# Substitutions in a nanobody directed at a Pseudomonas histidine kinase

The target was a histidine kinase from Pseudomonas, possibly a single domain of it: MKDIQKDLQTTANDLESISLNLAGHAVFLQHSIHARDAADVSQQVIKLQDTVDDLRTVADRIKP

The starting nanobody, numbered sequentially along its chain, was: QVQLVESGGGLAKPGGSLRLSCVATGTIDNINVAGWYRQAPGKDRELVAEITSLGATKYADSVKGRFTISRDDAKNAVYLQMSDLKSEDTAVYYCNIYIVTRRGGPIEILEYWGQGTRVTVSS

Here is the predicted structure of the unmutated complex.
């Protein structure tokens, strides 16, 4: 139980870090006149953030 | 709050070199995008160079092969190595950063600018 909770929290943190780096790269793509690519990357960031929230919700249920 | 401190500007001769530094201080998680912009008198501010936390870089065509952007994340610092300087490089140079963060809610993209450092290239 604690091992599963820790694995979920670690995975959520790793995915969140990836999502933040990609959000920064979307800004960079916007500055480079690659607006379509920037929008595509931003969409994936949203999906990653949703997954992070889901993983954390599941992890929180394991604590009690 | 984040504050940016630029340094390294000054007077140079054509063909000379300068190294600009930008150090970010305050509450900083990670610099996700960093760049240098410049503004010459009577002109709009223009992008000179930009670098991401993933290592991607972009340069203005006018500085390619002469300027190099780099970063030192341990120091929260961004650098612009300027070589083979020309009179048209004369401008105020501004450091710009984006910090991307999340505090349990929507993603936040925070933009910061330095006050600028003057570079003058003249014979």
């Amino acid at each position: 139980m604690k091992d599963i909770q820790k694995d979920l929290q670690t995975t959520a943190n790793d995915l969140e870090s990836i999502s933040l780096n990609l959000a920064g790269h979307a800004v960079f793509l916007q500055h480079s006149i690659h607006a379509r690519d920037a929008a595509d990357v931003s969409q994936q960031v949203i999906k990653l953030q949703d997954t992070v929230d889901d993983l954390r919700t599941v992890a929180d249920r394991i604590k009690p | 709050q984040v504050q940016l401190v630029e340094s390294g500007g000054g007077l140079a001769k054509p063909g000379g070199s300068l190294r600009l530094s930008c150090v970010a201080t305050g509450t900083i998680d990670n610099i996700n995008v960093a760049g240098w912009y410049r503004q010459a008198p009577g002109k709009d501010r223009e992008l000179v160079a930009e670098i991401t936390s993933l290592g991607a870089t972009k340069y203005a065509d006018s500085v390619k092969g002469r300027f190099t952007i780099s970063r030192d994340d341990a120091k929260n610092a961004v650098y612009l190595q300027m070589s083979d300087l020309k009179s048209e490089d004369t401008a105020v140079y501004y450091c710009n950063i984006y910090i991307v963060t999340r505090r349990g809610g929507p993603i936040e993209i925070l933009e910061y600018w330095g006050q600028g450092t003057r570079v003058t290239v003249s014979s």

All structures were computed, and every effect on binding is a prediction drawn from them rather than a measurement.

(1) The first trial changed binder tyrosine 98 to valine, removing a CDR3 side chain that lay against target Val27 and His31 and hydrogen-bonded to the latter. The substitution was predicted to leave the nanobody binding less tightly, and the starting design remained the parent. Val98 kept no stable contact, probably because it lacked the ring's reach and the hydroxyl.

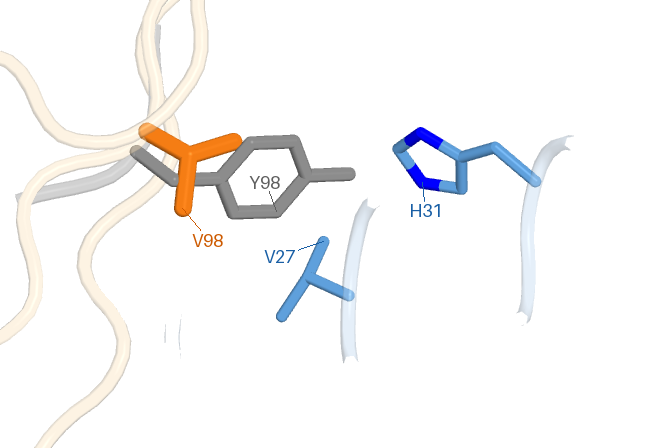
Tyrosine 98 to valine, with the old side chain gray, the new one orange, and target Val27 and His31 blue. Throughout, dashed lines are the polar contacts of just the one model drawn; the text counts only contacts that most of the models share.

(2) This trial combined asparagine 32 to methionine, valine 33 to aspartate, serine 53 to tyrosine and tyrosine 98 to phenylalanine. The original residues met, respectively, the target's Leu20 backbone, Gly24, Asn21, and Val27 with His31. Where these substitutions were made, predicted affinity fell sharply. The discarded variant could not be placed reliably; lost hydrogen bonds or a buried charge may have contributed.

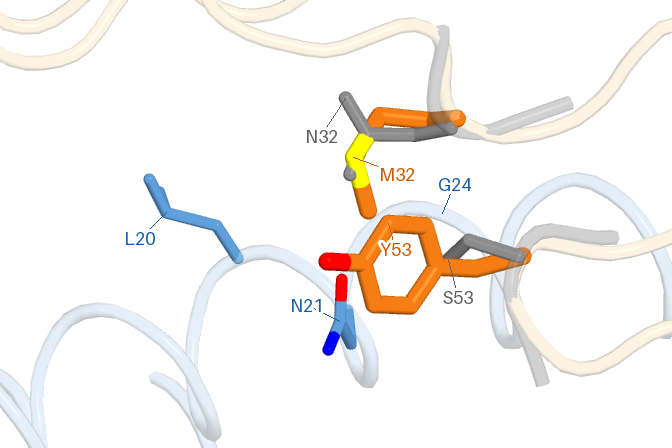
Asparagine 32 to methionine and serine 53 to tyrosine, overlaid on the parent's pose beside target Leu20, Asn21 and Gly24.

(3) Alanine 56 to methionine lengthened a CDR2 residue resting on target Phe28. In this binder, the substitution reduced predicted binding and was dropped. Met56 reached target His25 as well as Phe28, so the contacts did not explain the loss, although confining a long, flexible chain may have been costly.

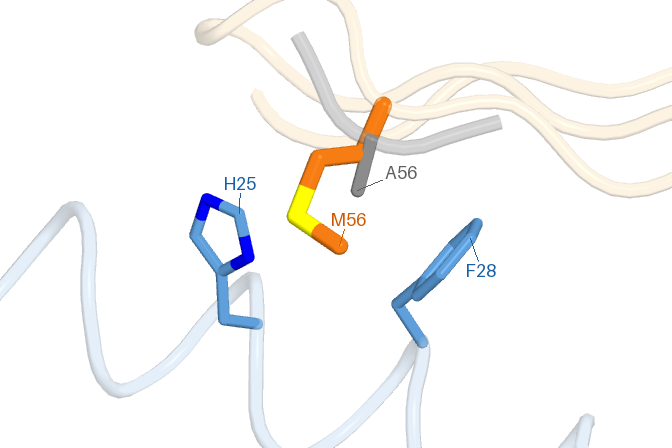
Alanine 56 to methionine, with target His25 and Phe28.

(4) Lysine 58 to glutamine replaced a CDR2 residue lying against target Phe28 and Ser32. The predicted direction of binding was steeply upward, and the variant became the parent. Gln58 stayed against Phe28 and gained a hydrogen bond to its backbone. A neutral amide plausibly suited this helix end better than a charge without a partner.

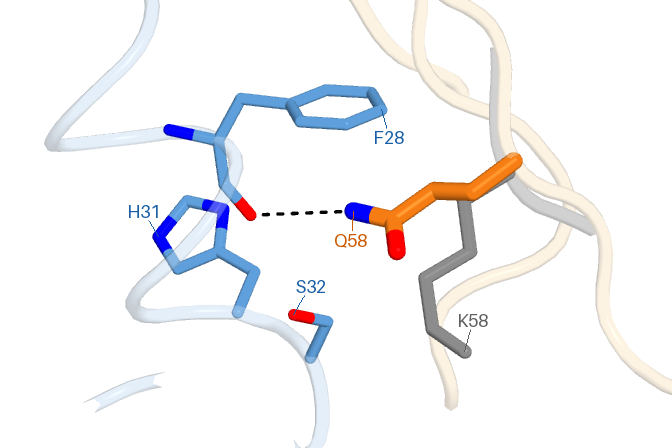
Lysine 58 to glutamine, with target Phe28, His31 and Ser32.

(5) Asparagine 30 to arginine, serine 53 to tyrosine and leucine 54 to histidine altered residues that respectively grazed, hydrogen-bonded to and pressed against target Asn21. The variant was expected to bind about as tightly, and the parent stood. Arg30 hydrogen-bonded to Asn21 and Tyr53 leaned on it, while His54 lost steady contact and contacts elsewhere with target His25, Val27 and Phe28 lapsed. Gains and losses may have cancelled.

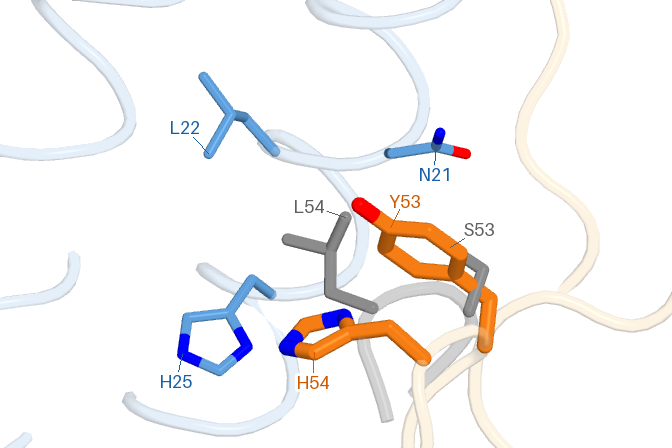
Leucine 54 to histidine and serine 53 to tyrosine, with target Asn21, Leu22 and His25.

(6) Tyrosine 98 to glutamine, valine 100 to glutamate and arginine 102 to aspartate all fell in CDR3. The tyrosine had contacted target Val27 and His31, the valine Leu20, and the arginine had formed salt bridges with Glu16 and Asp53. With these substitutions, modelled affinity dropped steeply, and none was kept. No dependable complex emerged, perhaps because the new acids faced acidic and nonpolar target surfaces.

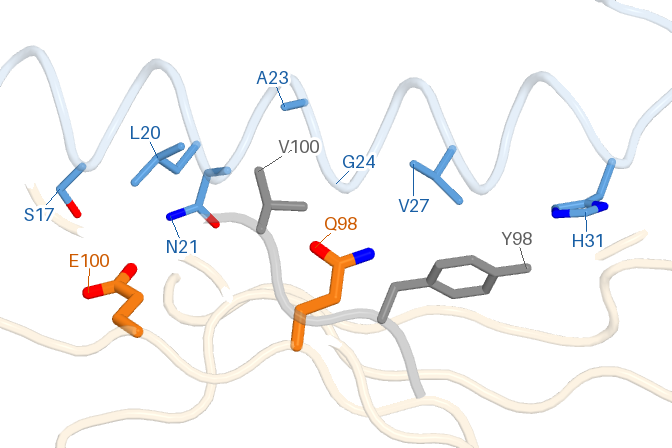
Tyrosine 98 to glutamine and valine 100 to glutamate, with target Leu20, Ala23, Val27 and His31.

(7) The next trial joined asparagine 30 to tyrosine, glutamate 50 to glutamine, valine 100 to phenylalanine and arginine 102 to lysine. The glutamate had touched target Phe28 and hydrogen-bonded to His31; the others met target Asn21, Leu20, and the acidic pair with Gln49, respectively. In this binder, the set greatly reduced predicted binding and was rejected. The binding mode was uncertain, leaving crowding at position 100 and weakened polar pairing as conjectures.

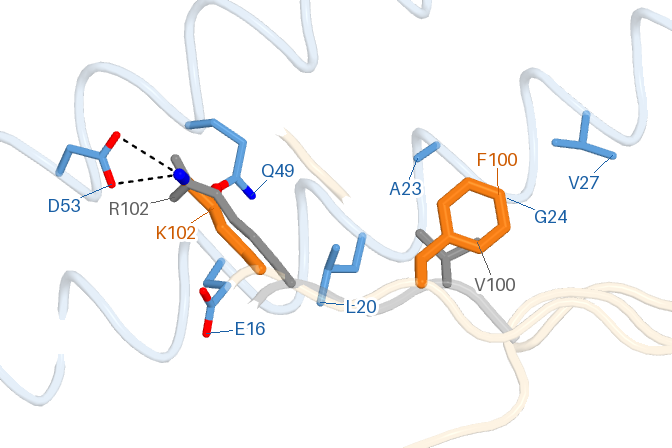
Arginine 102 to lysine and valine 100 to phenylalanine, with target Glu16, Leu20, Gln49 and Asp53.

(8) Isoleucine 109 to glutamate changed a CDR3 residue seated against target Val27. Computed binding moved downward, and the parent was retained. Glu109 only brushed target Ala23 and Val27, whose nonpolar side chains presumably offered a carboxylate nothing in exchange for displaced water.

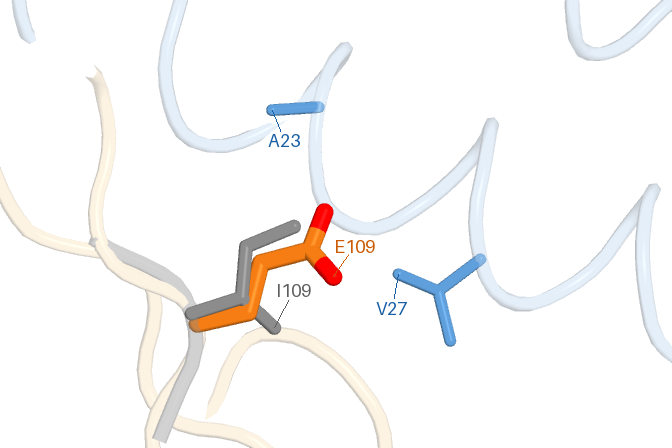
Isoleucine 109 to glutamate, with target Ala23 and Val27.

(9) Valine 33 to leucine, leucine 54 to phenylalanine and valine 100 to isoleucine enlarged residues touching, in turn, target Gly24 with Val27, Asn21, and Leu20. Together they were predicted to tighten binding, giving a new parent. Leu33 lay on target Val27 and Phe28, Phe54 spanned Asn21, Leu22 and His25, and Ile100 met Ala23. Broader nonpolar coverage apparently outweighed the packing lost by binder Ile107 and Ile109.

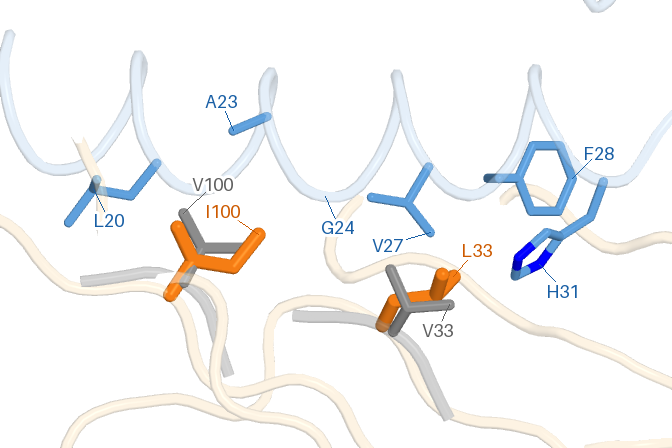
Valine 33 to leucine and valine 100 to isoleucine, with target Leu20, Ala23, Gly24, Val27 and Phe28.

(10) Alanine 34 to glycine trimmed a CDR1 residue with no lasting target contact. Where this substitution was made, predicted affinity was essentially preserved, and the parent stayed. Gly34 also lay off the interface, suggesting that the methyl group contributed little.

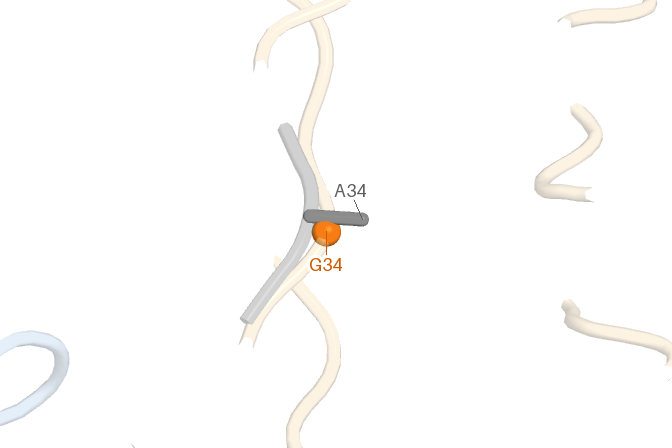
Alanine 34 to glycine, with no target residue near enough to draw.

(11) Serine 53 to methionine, threonine 57 to alanine and isoleucine 107 to leucine came together. The serine had hydrogen-bonded to target Asn21, the threonine grazed Phe28, and the isoleucine skimmed Leu20, Ala23 and Gln49. In this binder, the combination lowered modelled binding and was set aside. Met53 touched Asn21 without the hydrogen bond, Ala57 still grazed Phe28, and target Gln49 gained packing from Leu107 and a hydrogen bond from Arg102. These contacts did not clearly explain the decline.

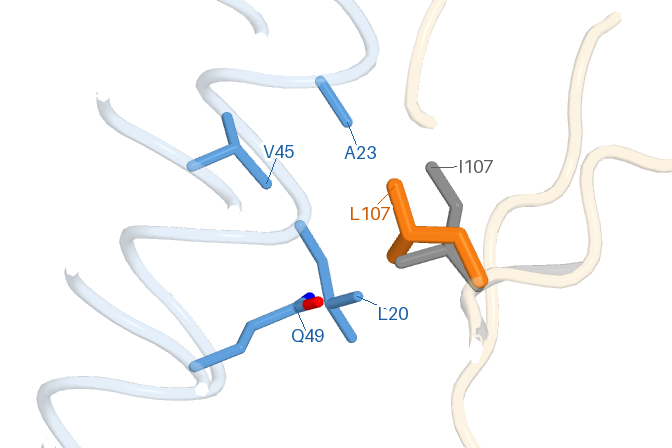
Isoleucine 107 to leucine, with target Leu20, Ala23, Val45 and Gln49.

(12) Alanine 56 to valine revisited the binder residue resting on target Phe28. Predicted binding showed no clear movement, so alanine remained. Val56 added contact with target His25, as methionine had, suggesting that reaching the histidine from here brought little benefit, though a compact side chain was tolerated.

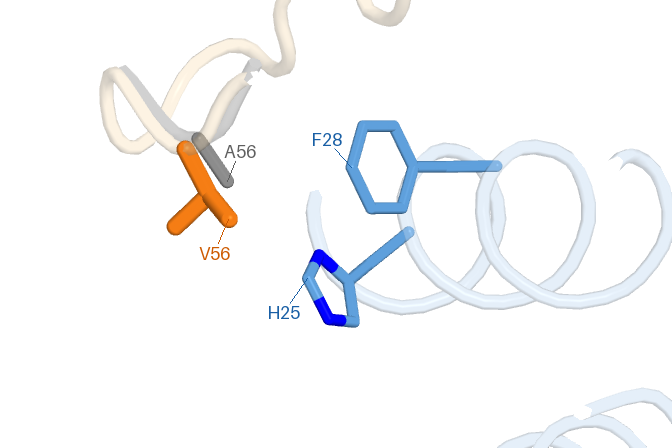
Alanine 56 to valine, with target His25 and Phe28.

(13) This trial comprised isoleucine 28 to valine, isoleucine 100 to valine and threonine 101 to isoleucine. The first residue had no steady partner, the second touched target Ala23, and the third brushed Leu20. The variant was expected to bind about as tightly and was not adopted. Val100 touched both Leu20 and Ala23, while the other positions gained nothing. Either branched side chain therefore seemed adequate at position 100.

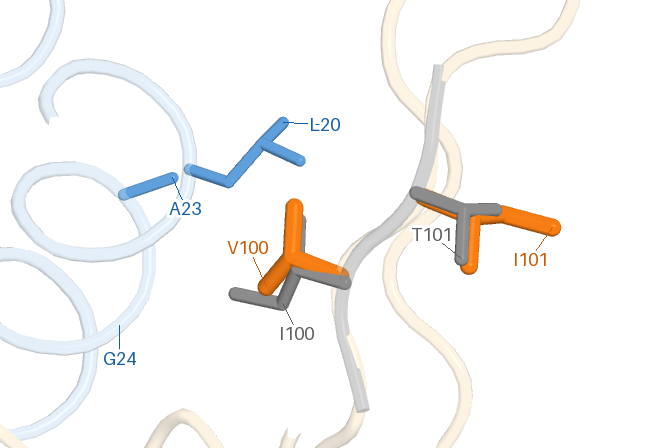
Isoleucine 100 to valine and threonine 101 to isoleucine, with target Leu20, Ala23 and Gly24.

(14) Isoleucine 109 to valine shortened a binder residue that no longer held steady contact with target Val27. With this substitution, computed affinity was roughly maintained, and the parent was unchanged. Val109 likewise made no stable contact, which probably made the missing carbon immaterial.

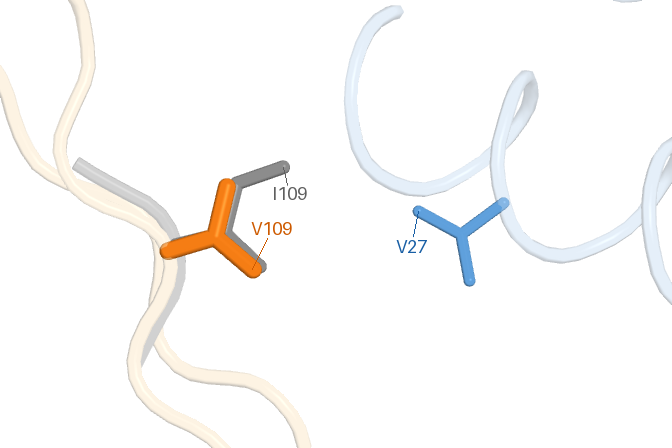
Isoleucine 109 to valine, with target Val27.

(15) Isoleucine 28 to valine, alanine 34 to glycine, serine 53 to alanine and leucine 110 to tyrosine were combined. Only the serine had steadily engaged the target, through packing and a hydrogen bond with Asn21. In this binder, the set boosted predicted binding and was carried forward whole. Ala53 kept the packing alone, and the others remained off the interface. The hydrogen bond thus appeared dispensable, but the contacts did not account for the gain.

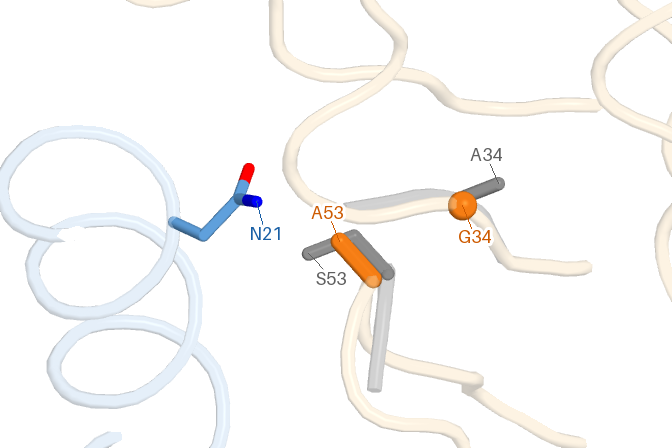
Serine 53 to alanine and alanine 34 to glycine, with target Asn21.

(16) Threonine 52 to tyrosine, alanine 53 to lysine, phenylalanine 54 to tyrosine and threonine 57 to tyrosine altered CDR2 residues that together covered target Asn21, Leu22, His25 and Phe28. The predicted direction was sharply downward, and the parent was kept. Tyr52 spread along the helix and hydrogen-bonded to the Asn21 backbone, and CDR3 gained contacts. However, Lys53 only grazed Asn21, Tyr54 left Leu22 and His25, and binder Asn30 and Asn32 lost their hydrogen bonds to Asn21. The combined bulk may have disturbed the fit.

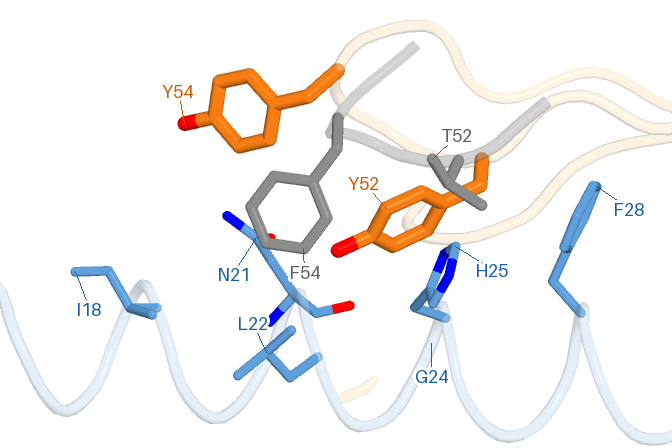
Threonine 52 to tyrosine and phenylalanine 54 to tyrosine, with target Asn21, Leu22, Gly24, His25 and Phe28.

The best design carried the substitutions of trials 4, 9 and 15 and was predicted to bind far better than the start, through a confidently modelled interface: QVQLVESGGGLAKPGGSLRLSCVATGTVDNINLGGWYRQAPGKDRELVAEITAFGATQYADSVKGRFTISRDDAKNAVYLQMSDLKSEDTAVYYCNIYIITRRGGPIEIYEYWGQGTRVTVSS

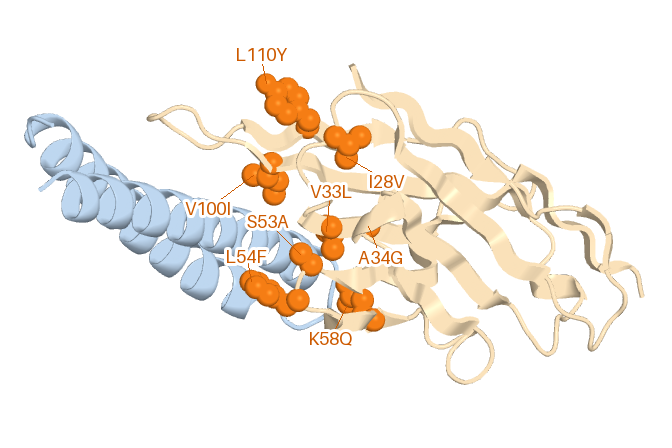
The final complex, with the target pale blue, the binder pale orange and side chains differing from the start as orange spheres.

Overall, the predictions favored nonpolar coverage of the target helix from Asn21 to His31, bordered by polar partners. The clearest single gain came from binder Gln58, whose amide bonded to the backbone of target Phe28. Binder Leu33, Phe54 and Ile100 were favored as a group, with valine apparently also serving at 100, and Tyr98 was preferred to valine against target Val27 and His31. The best design also paired binder Asn30 and Asn32 with target Asn21, binder Glu50 with target His31, and binder Arg102 with target Glu16 and Asp53, although none of these was varied alone.

Compact side chains sufficed at binder positions 52, 53 and 56. The predictions disfavored methionine at 56, acidic substitutions in CDR3 and the simultaneous enlargement of positions 52, 53, 54 and 57, and additional contacts alone did not reliably improve predicted binding.